The starting design is a 79-residue minibinder that lays a four-stranded sheet against its target, a nucleotidyltransferase domain-containing protein from a Phycisphaerales bacterium. All structures and outcomes here are computational predictions, untested by experiment.

Target sequence: MHPLIAEKLGQIQALCRRHAVARLWLIGSGAEGSSFDPSRSDVDFVVEFLPEAMSMPRHPYFDLLAEFERLLGRKVDLISESAIENRYFRRAVESTKVAVYAAA

Starting design: QALLAESRVVARRSRARGRREALLEARRYADGSIRGAILLIEYLPDGRARVYPRIRDYDSVEEAVRDFERIAAAFLAEQ

The binder's second and third strands cover a target helix, with Leu23, Glu25, Ala37 and Leu39 gathered around the target's Phe62. Binder Glu25 also forms a salt bridge with target Arg58, and binder Arg35 pairs with target Glu69 and Asp77. On the fourth strand, Val51 makes backbone hydrogen bonds to the target's Ser80 and Ser82, while the binder's N-terminal loop lies by target Gly73 and Arg74.

The first variant, Leu23Tyr/Glu25Met, is predicted to be strongly deleterious. Both second-strand residues originally touch the target's Phe62, and the edits add bulk there while removing an acid. The binder can no longer be placed with confidence, so there are no new contacts to read, and the two effects cannot be separated.

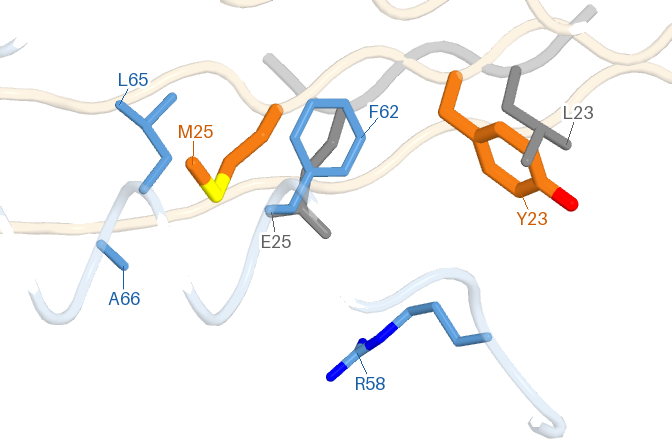
Leu23Tyr/Glu25Met, with old side chains in gray, new ones in orange, and target Arg58, Phe62, Leu65 and Ala66 in blue. Dashes in these pictures mark polar contacts in a single prediction; a bond that most other predictions lack is treated as absent in the text.

Glu25Ala alone is also predicted to be strongly deleterious, and the binding mode again becomes uncertain. Alanine cannot pair with target Arg58 and offers Phe62 much less surface, so the loss may reflect the glutamate's charge, its reach, or both.

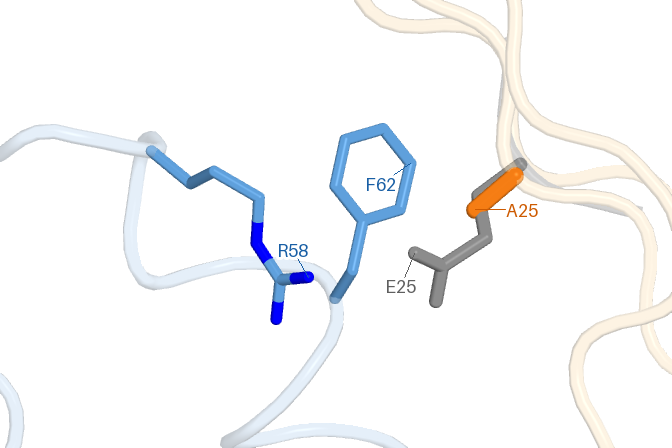
Glu25Ala beside the target's Arg58 and Phe62.

On the fourth strand, Arg56Ala is predicted to be neutral. Neither side chain engages the target consistently, which probably explains the indifference. Binder Ala5 loses its packing against target Gly73, and binder Tyr29 its packing against Glu69, at no evident cost. The edit is not kept.

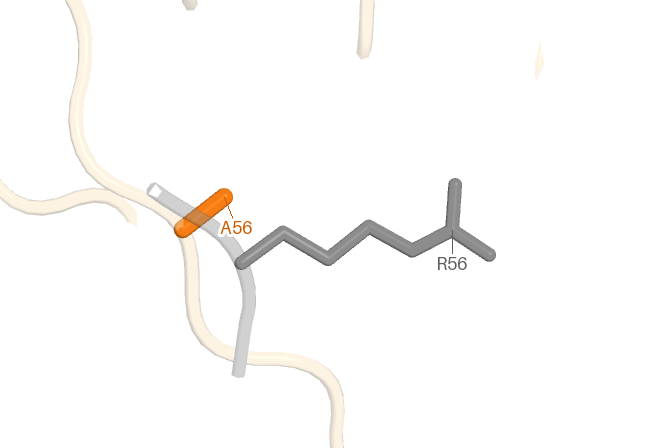
Arg56Ala, with no target residue near enough to be drawn.

Glu25Thr is predicted to be strongly deleterious, leaving no reliable placement for the binder. Threonine is polar and usually comfortable in a strand, so those qualities appear insufficient to replace the longer, charged glutamate beside target Arg58 and Phe62. The starting design remains the running best.

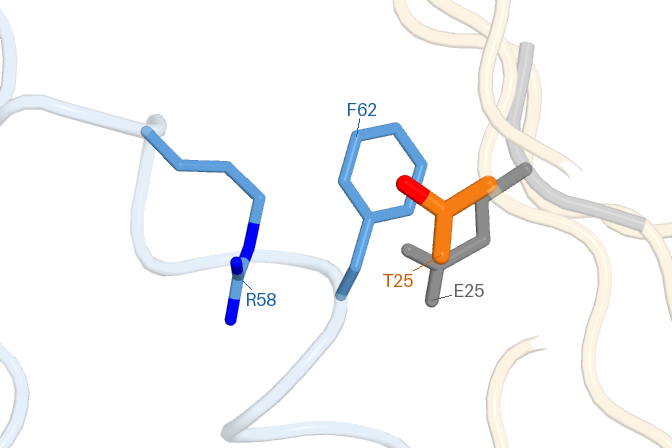
Glu25Thr with target Arg58 and Phe62.

In the N-terminal loop, Gln1Asn/Ala5Gly is predicted to be beneficial. Gln1's hydrogen bond to target Arg74 gives way to a glancing contact between Asn1 and target Lys75, and Gly5 gives up alanine's packing on target Glu69 and Gly73. The gains come from the residues in between: binder Leu3 now rests on Arg74, while Leu4 meets Glu69 and forms a backbone-to-backbone hydrogen bond with Gly73. Glycine's flexibility may let the loop settle differently, though neither edit is tested alone. Both are carried forward.

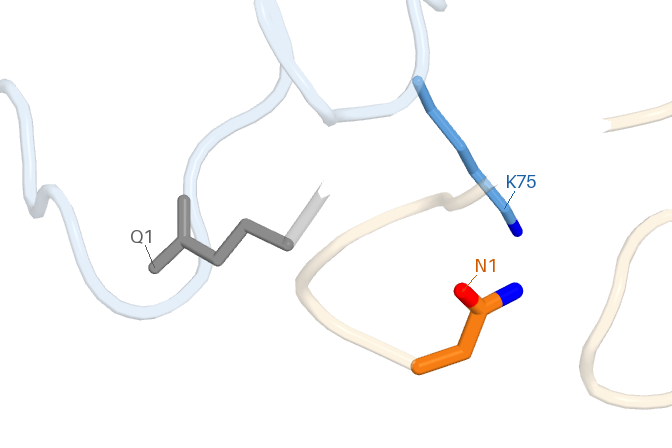
Gln1Asn near target Lys75, with the old binder superimposed on the new pose.

Against this new running best, Arg35Tyr/Pro53Ala is predicted to be strongly deleterious. Arg35, on the third strand, had supplied a salt bridge to target Glu69 and leaned on Lys75, while Pro53, on the fourth, had sat against target Tyr61 and Ser80. The variant has no trustworthy pose, and either the missing charge or the missing proline ring could be responsible.

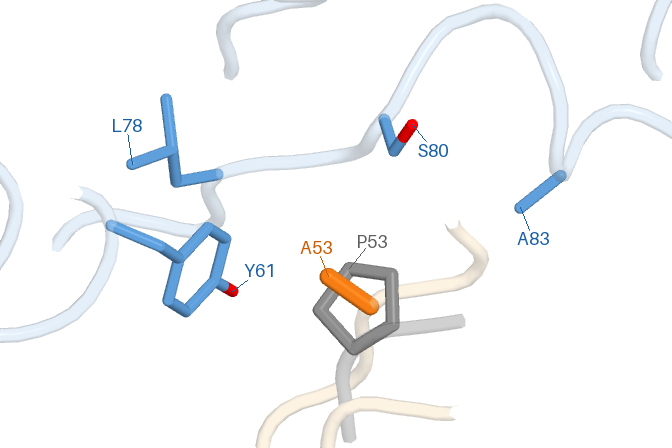
Pro53Ala among the target's Tyr61, Leu78, Ser80 and Ala83.

Ala2Ser/Val51Leu is predicted to be beneficial. Leu51 makes backbone hydrogen bonds to target Ser80 and Ser82, and its longer side chain reaches Phe49 and His59, which valine did not. The binder's neighboring Arg50 also comes to rest on Ser82. In the loop, position 2 trades packing on target Arg40 for a light brush with Lys75. Better hydrophobic filling by leucine is a plausible explanation, although the serine may contribute. Both edits join the running best.

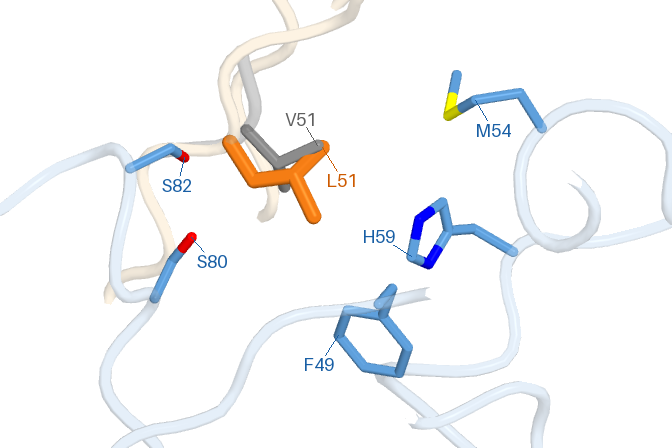
Val51Leu with target Phe49, Met54, His59, Ser80 and Ser82.

The pair Leu23Met/Pro53Ser is predicted to be neutral. Methionine covers target Phe62 as leucine did, and serine keeps proline's contacts with target Tyr61 and Ser80 while adding hydrogen bonds to the backbone of Leu78 and Ser80. Elsewhere, binder Tyr29 and Ser33 gain contacts with target Lys75, but binder Leu3 leaves Arg74 and binder Arg27 leaves Ala66. Gains and losses may simply cancel, and neither edit is retained.

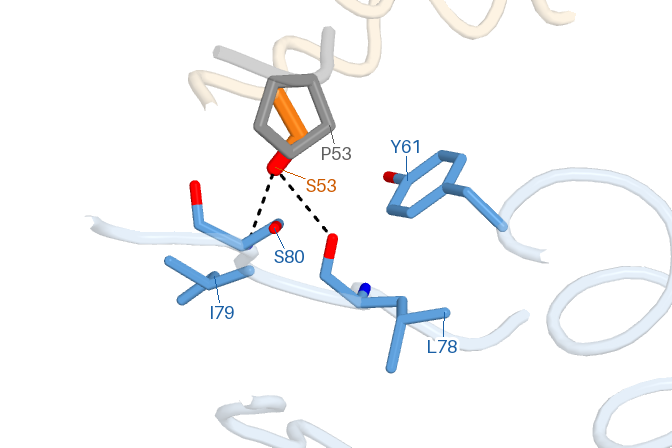
Pro53Ser alongside the target's Tyr61, Leu78, Ile79 and Ser80.

Arg27Glu/Leu51Trp is predicted to be strongly deleterious. On the second strand, Glu27 loses arginine's contact with target Ala66, and nearby binder Tyr29 loses its hydrogen bond to Glu69. An added acid may be unwelcome along a target helix that carries Asp63 and Glu69. Tryptophan keeps target Phe49 and reaches Val47 and Tyr61, but drops the His59 contact and the backbone bond to Ser82, suggesting that its bulk shifts the strand. Either edit could account for the result.

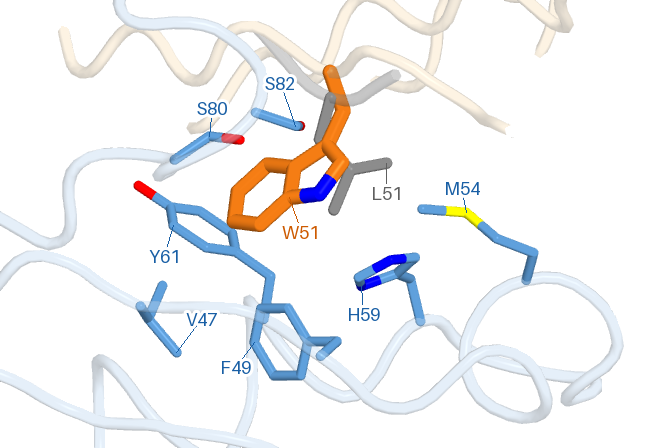
Leu51Trp amid target residues including Val47, Phe49, Tyr61, Ser80 and Ser82.

The single edit Tyr43His, on the third strand, is predicted to be beneficial and is carried forward. Tyrosine lay against the target's Met54, whereas the smaller histidine only grazes it. The contacts do not explain this gain, though they suggest that a large ring pressed against Met54 is unnecessary here.

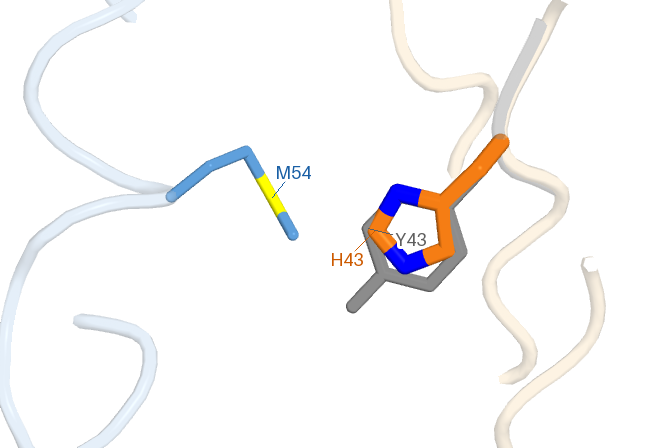
Tyr43His next to target Met54.

Leu4Glu/Leu39Phe is predicted to be strongly deleterious. On the third strand, Phe39 touches the same target residues as leucine did: His59, Tyr61 and Phe62. The visible change is in the loop, where Glu4 abandons leucine's contacts with target Glu69, Gly73, Arg74 and Lys75. Binder Leu3 takes over several of them, but Ser2 loses the hydrogen bonds to target Arg40 and Lys75 that it makes in the running best. An acid beside Glu69 may push the loop out of register, although crowding by Phe39 cannot be excluded.

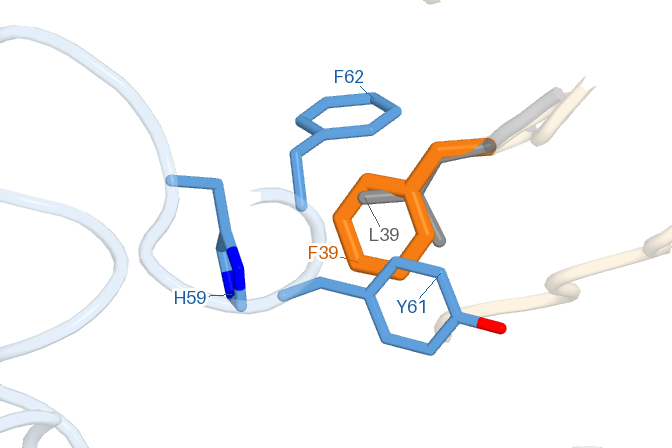
Leu39Phe against the target's His59, Tyr61 and Phe62.

Together, Ser2Glu/Arg35Tyr are predicted to be strongly deleterious as well. Ser2 had bonded to the backbone of target Arg40 and Lys75 and nestled against Asp42. Glutamate holds none of these contacts, perhaps because it is larger and shares the aspartate's charge. Tyr35 still lies on target Lys75 but cannot form the salt bridge to Glu69. Both variants containing Arg35Tyr fare poorly, which hints that this bridge matters without isolating it.

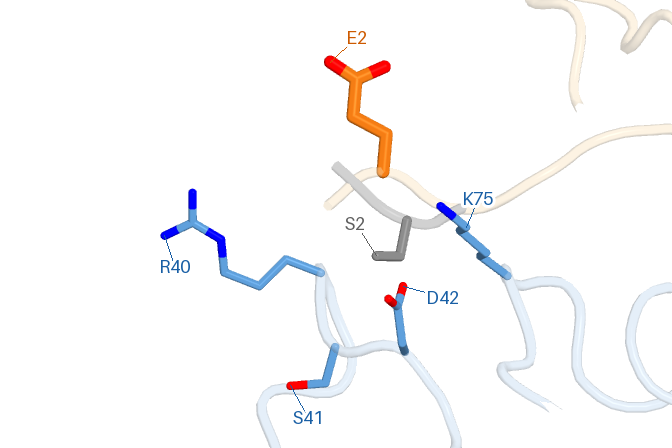
Ser2Glu with target Arg40, Ser41, Asp42 and Lys75.

On the fourth strand, Ala49Ser/Leu51Phe is predicted to be deleterious. Serine keeps alanine's contact with target Met54, though it brings a hydroxyl to a nonpolar neighbor. Phe51 behaves much like the tryptophan, reaching target Val47 and Tyr61 while losing the backbone hydrogen bond to Ser82. The repetition suggests that an aromatic ring here buys packing at the expense of strand geometry, but each ring comes with a second edit.

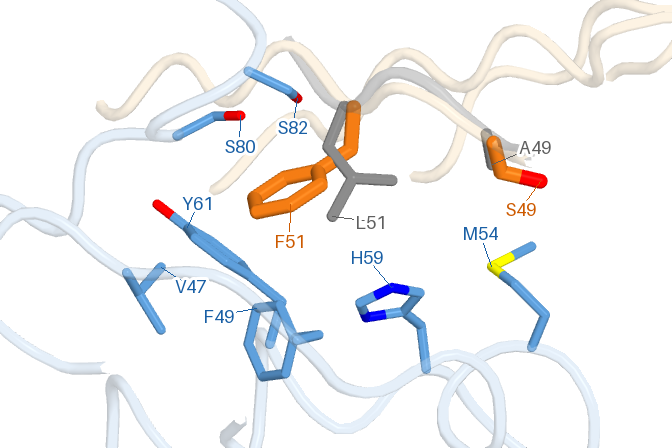
Ala49Ser/Leu51Phe with target residues including Val47, Phe49, Met54, Tyr61 and Ser82.

Glu25Val/Arg27Lys is predicted to be strongly deleterious. Valine still touches target Phe62, and Lys27 exchanges arginine's contact with target Ala66 for a salt bridge to Glu69. Binder Tyr29 and Ser33 gain contacts with target Lys75, while Ser2 loses its hydrogen bonds to Arg40 and Lys75. In the running best, Glu25 no longer pairs with target Arg58 and sits near the like-charged Asp63, so the original salt bridge cannot be the whole reason that replacing it goes badly. The local contacts leave this outcome unexplained, though the loosened N-terminus may contribute.

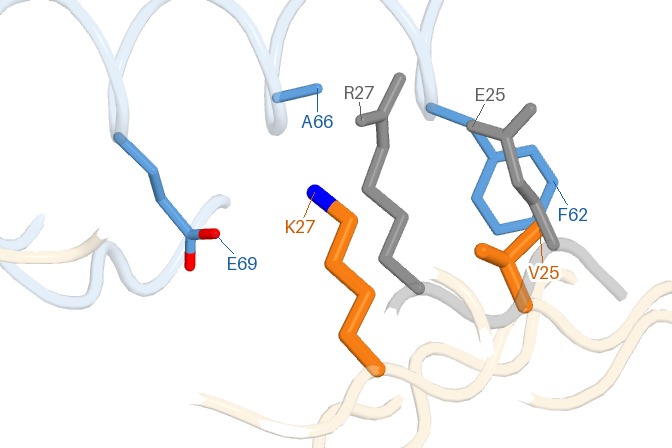
Glu25Val/Arg27Lys facing the target's Phe62, Ala66 and Glu69.

Back in the loop, Leu4Tyr is predicted to be deleterious. Tyrosine preserves the packing on target Glu69, Arg74 and Lys75, but its backbone hydrogen bond moves from Gly73 to Arg70. Binder Ser2 again loses its hydrogen bonds, along with its contact with target Asp42. Since this edit stands alone, it suggests that leucine's size and shape help position the rest of the loop.

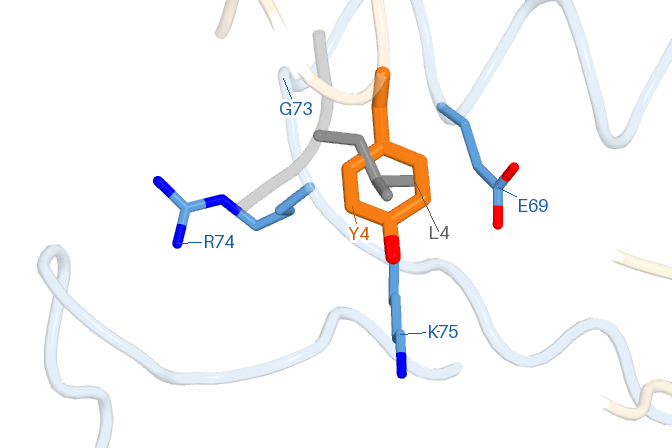
Leu4Tyr beside target Glu69, Gly73, Arg74 and Lys75.

Leu3Asp/Leu4Asp is likewise predicted to be deleterious. Acids might seem suited to the target's Arg74 and Lys75, yet no salt bridge appears. Asp3 loses leucine's packing on target Ser39 and Arg74, Asp4 only skims Gly73, and the hydrogen bonds from binder Ser2 disappear. The leucines probably use the aliphatic stems of those basic side chains, which short, charged aspartates cover poorly.

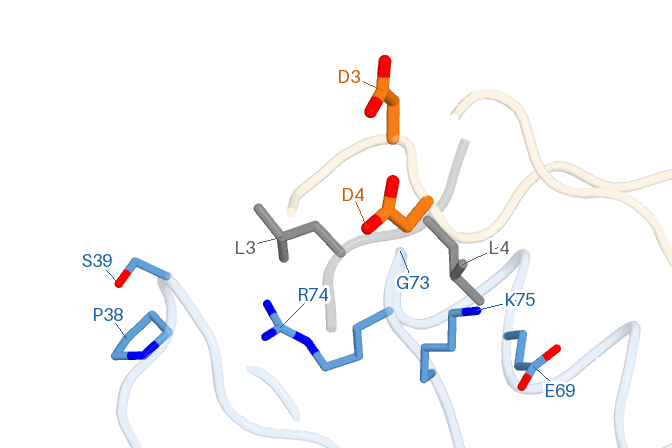
Leu3Asp/Leu4Asp with target Pro38, Ser39, Glu69, Gly73, Arg74 and Lys75.

The best design overall carries Gln1Asn/Ala2Ser/Ala5Gly/Tyr43His/Val51Leu. It is predicted to be a large improvement on the start, and its interface is modelled with confidence.

Final design: NSLLGESRVVARRSRARGRREALLEARRYADGSIRGAILLIEHLPDGRARLYPRIRDYDSVEEAVRDFERIAAAFLAEQ

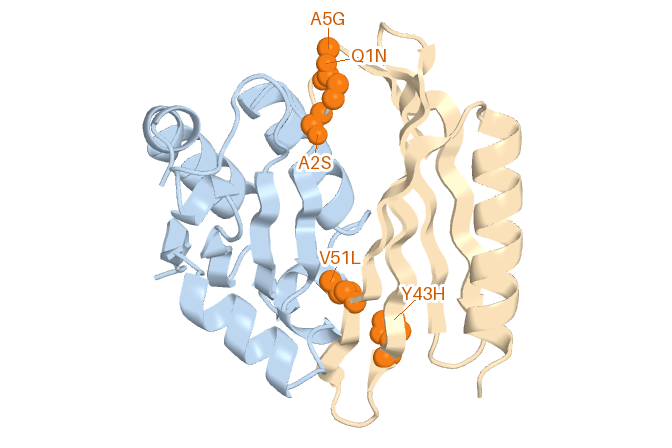
The whole final complex, with the target in pale blue, the binder in pale orange and side chains that differ from the start as orange spheres.

For this target, the predictions favor a sheet with a mostly nonpolar center: binder Leu23, Ala37 and Leu39 around target Phe62, Ile41 and Ala49 on Met54, Pro53 on Tyr61, and Ile55 on Leu65. Methionine at binder position 23 and serine at 53 are tolerated together, and histidine is preferred to tyrosine at 43. Position 51 does best with a medium aliphatic side chain that reaches target Phe49 while preserving backbone bonds to Ser80 and Ser82. Among the binder's charged residues, the case for keeping Glu25 is clearest, while support for Arg27 and Arg35 comes only from paired edits.

At the binder's N-terminus, the predictions favor a small residue such as serine at 2, leucines at 3 and 4, and the Asn1 and Gly5 pair, an arrangement that lets the loop bond to the target backbone at Arg40, Gly73 and Lys75. They argue against acids at binder positions 2 to 4, tyrosine at 4 and, less directly, aromatic rings at 51, where extra side-chain contact comes with the loss of a backbone hydrogen bond.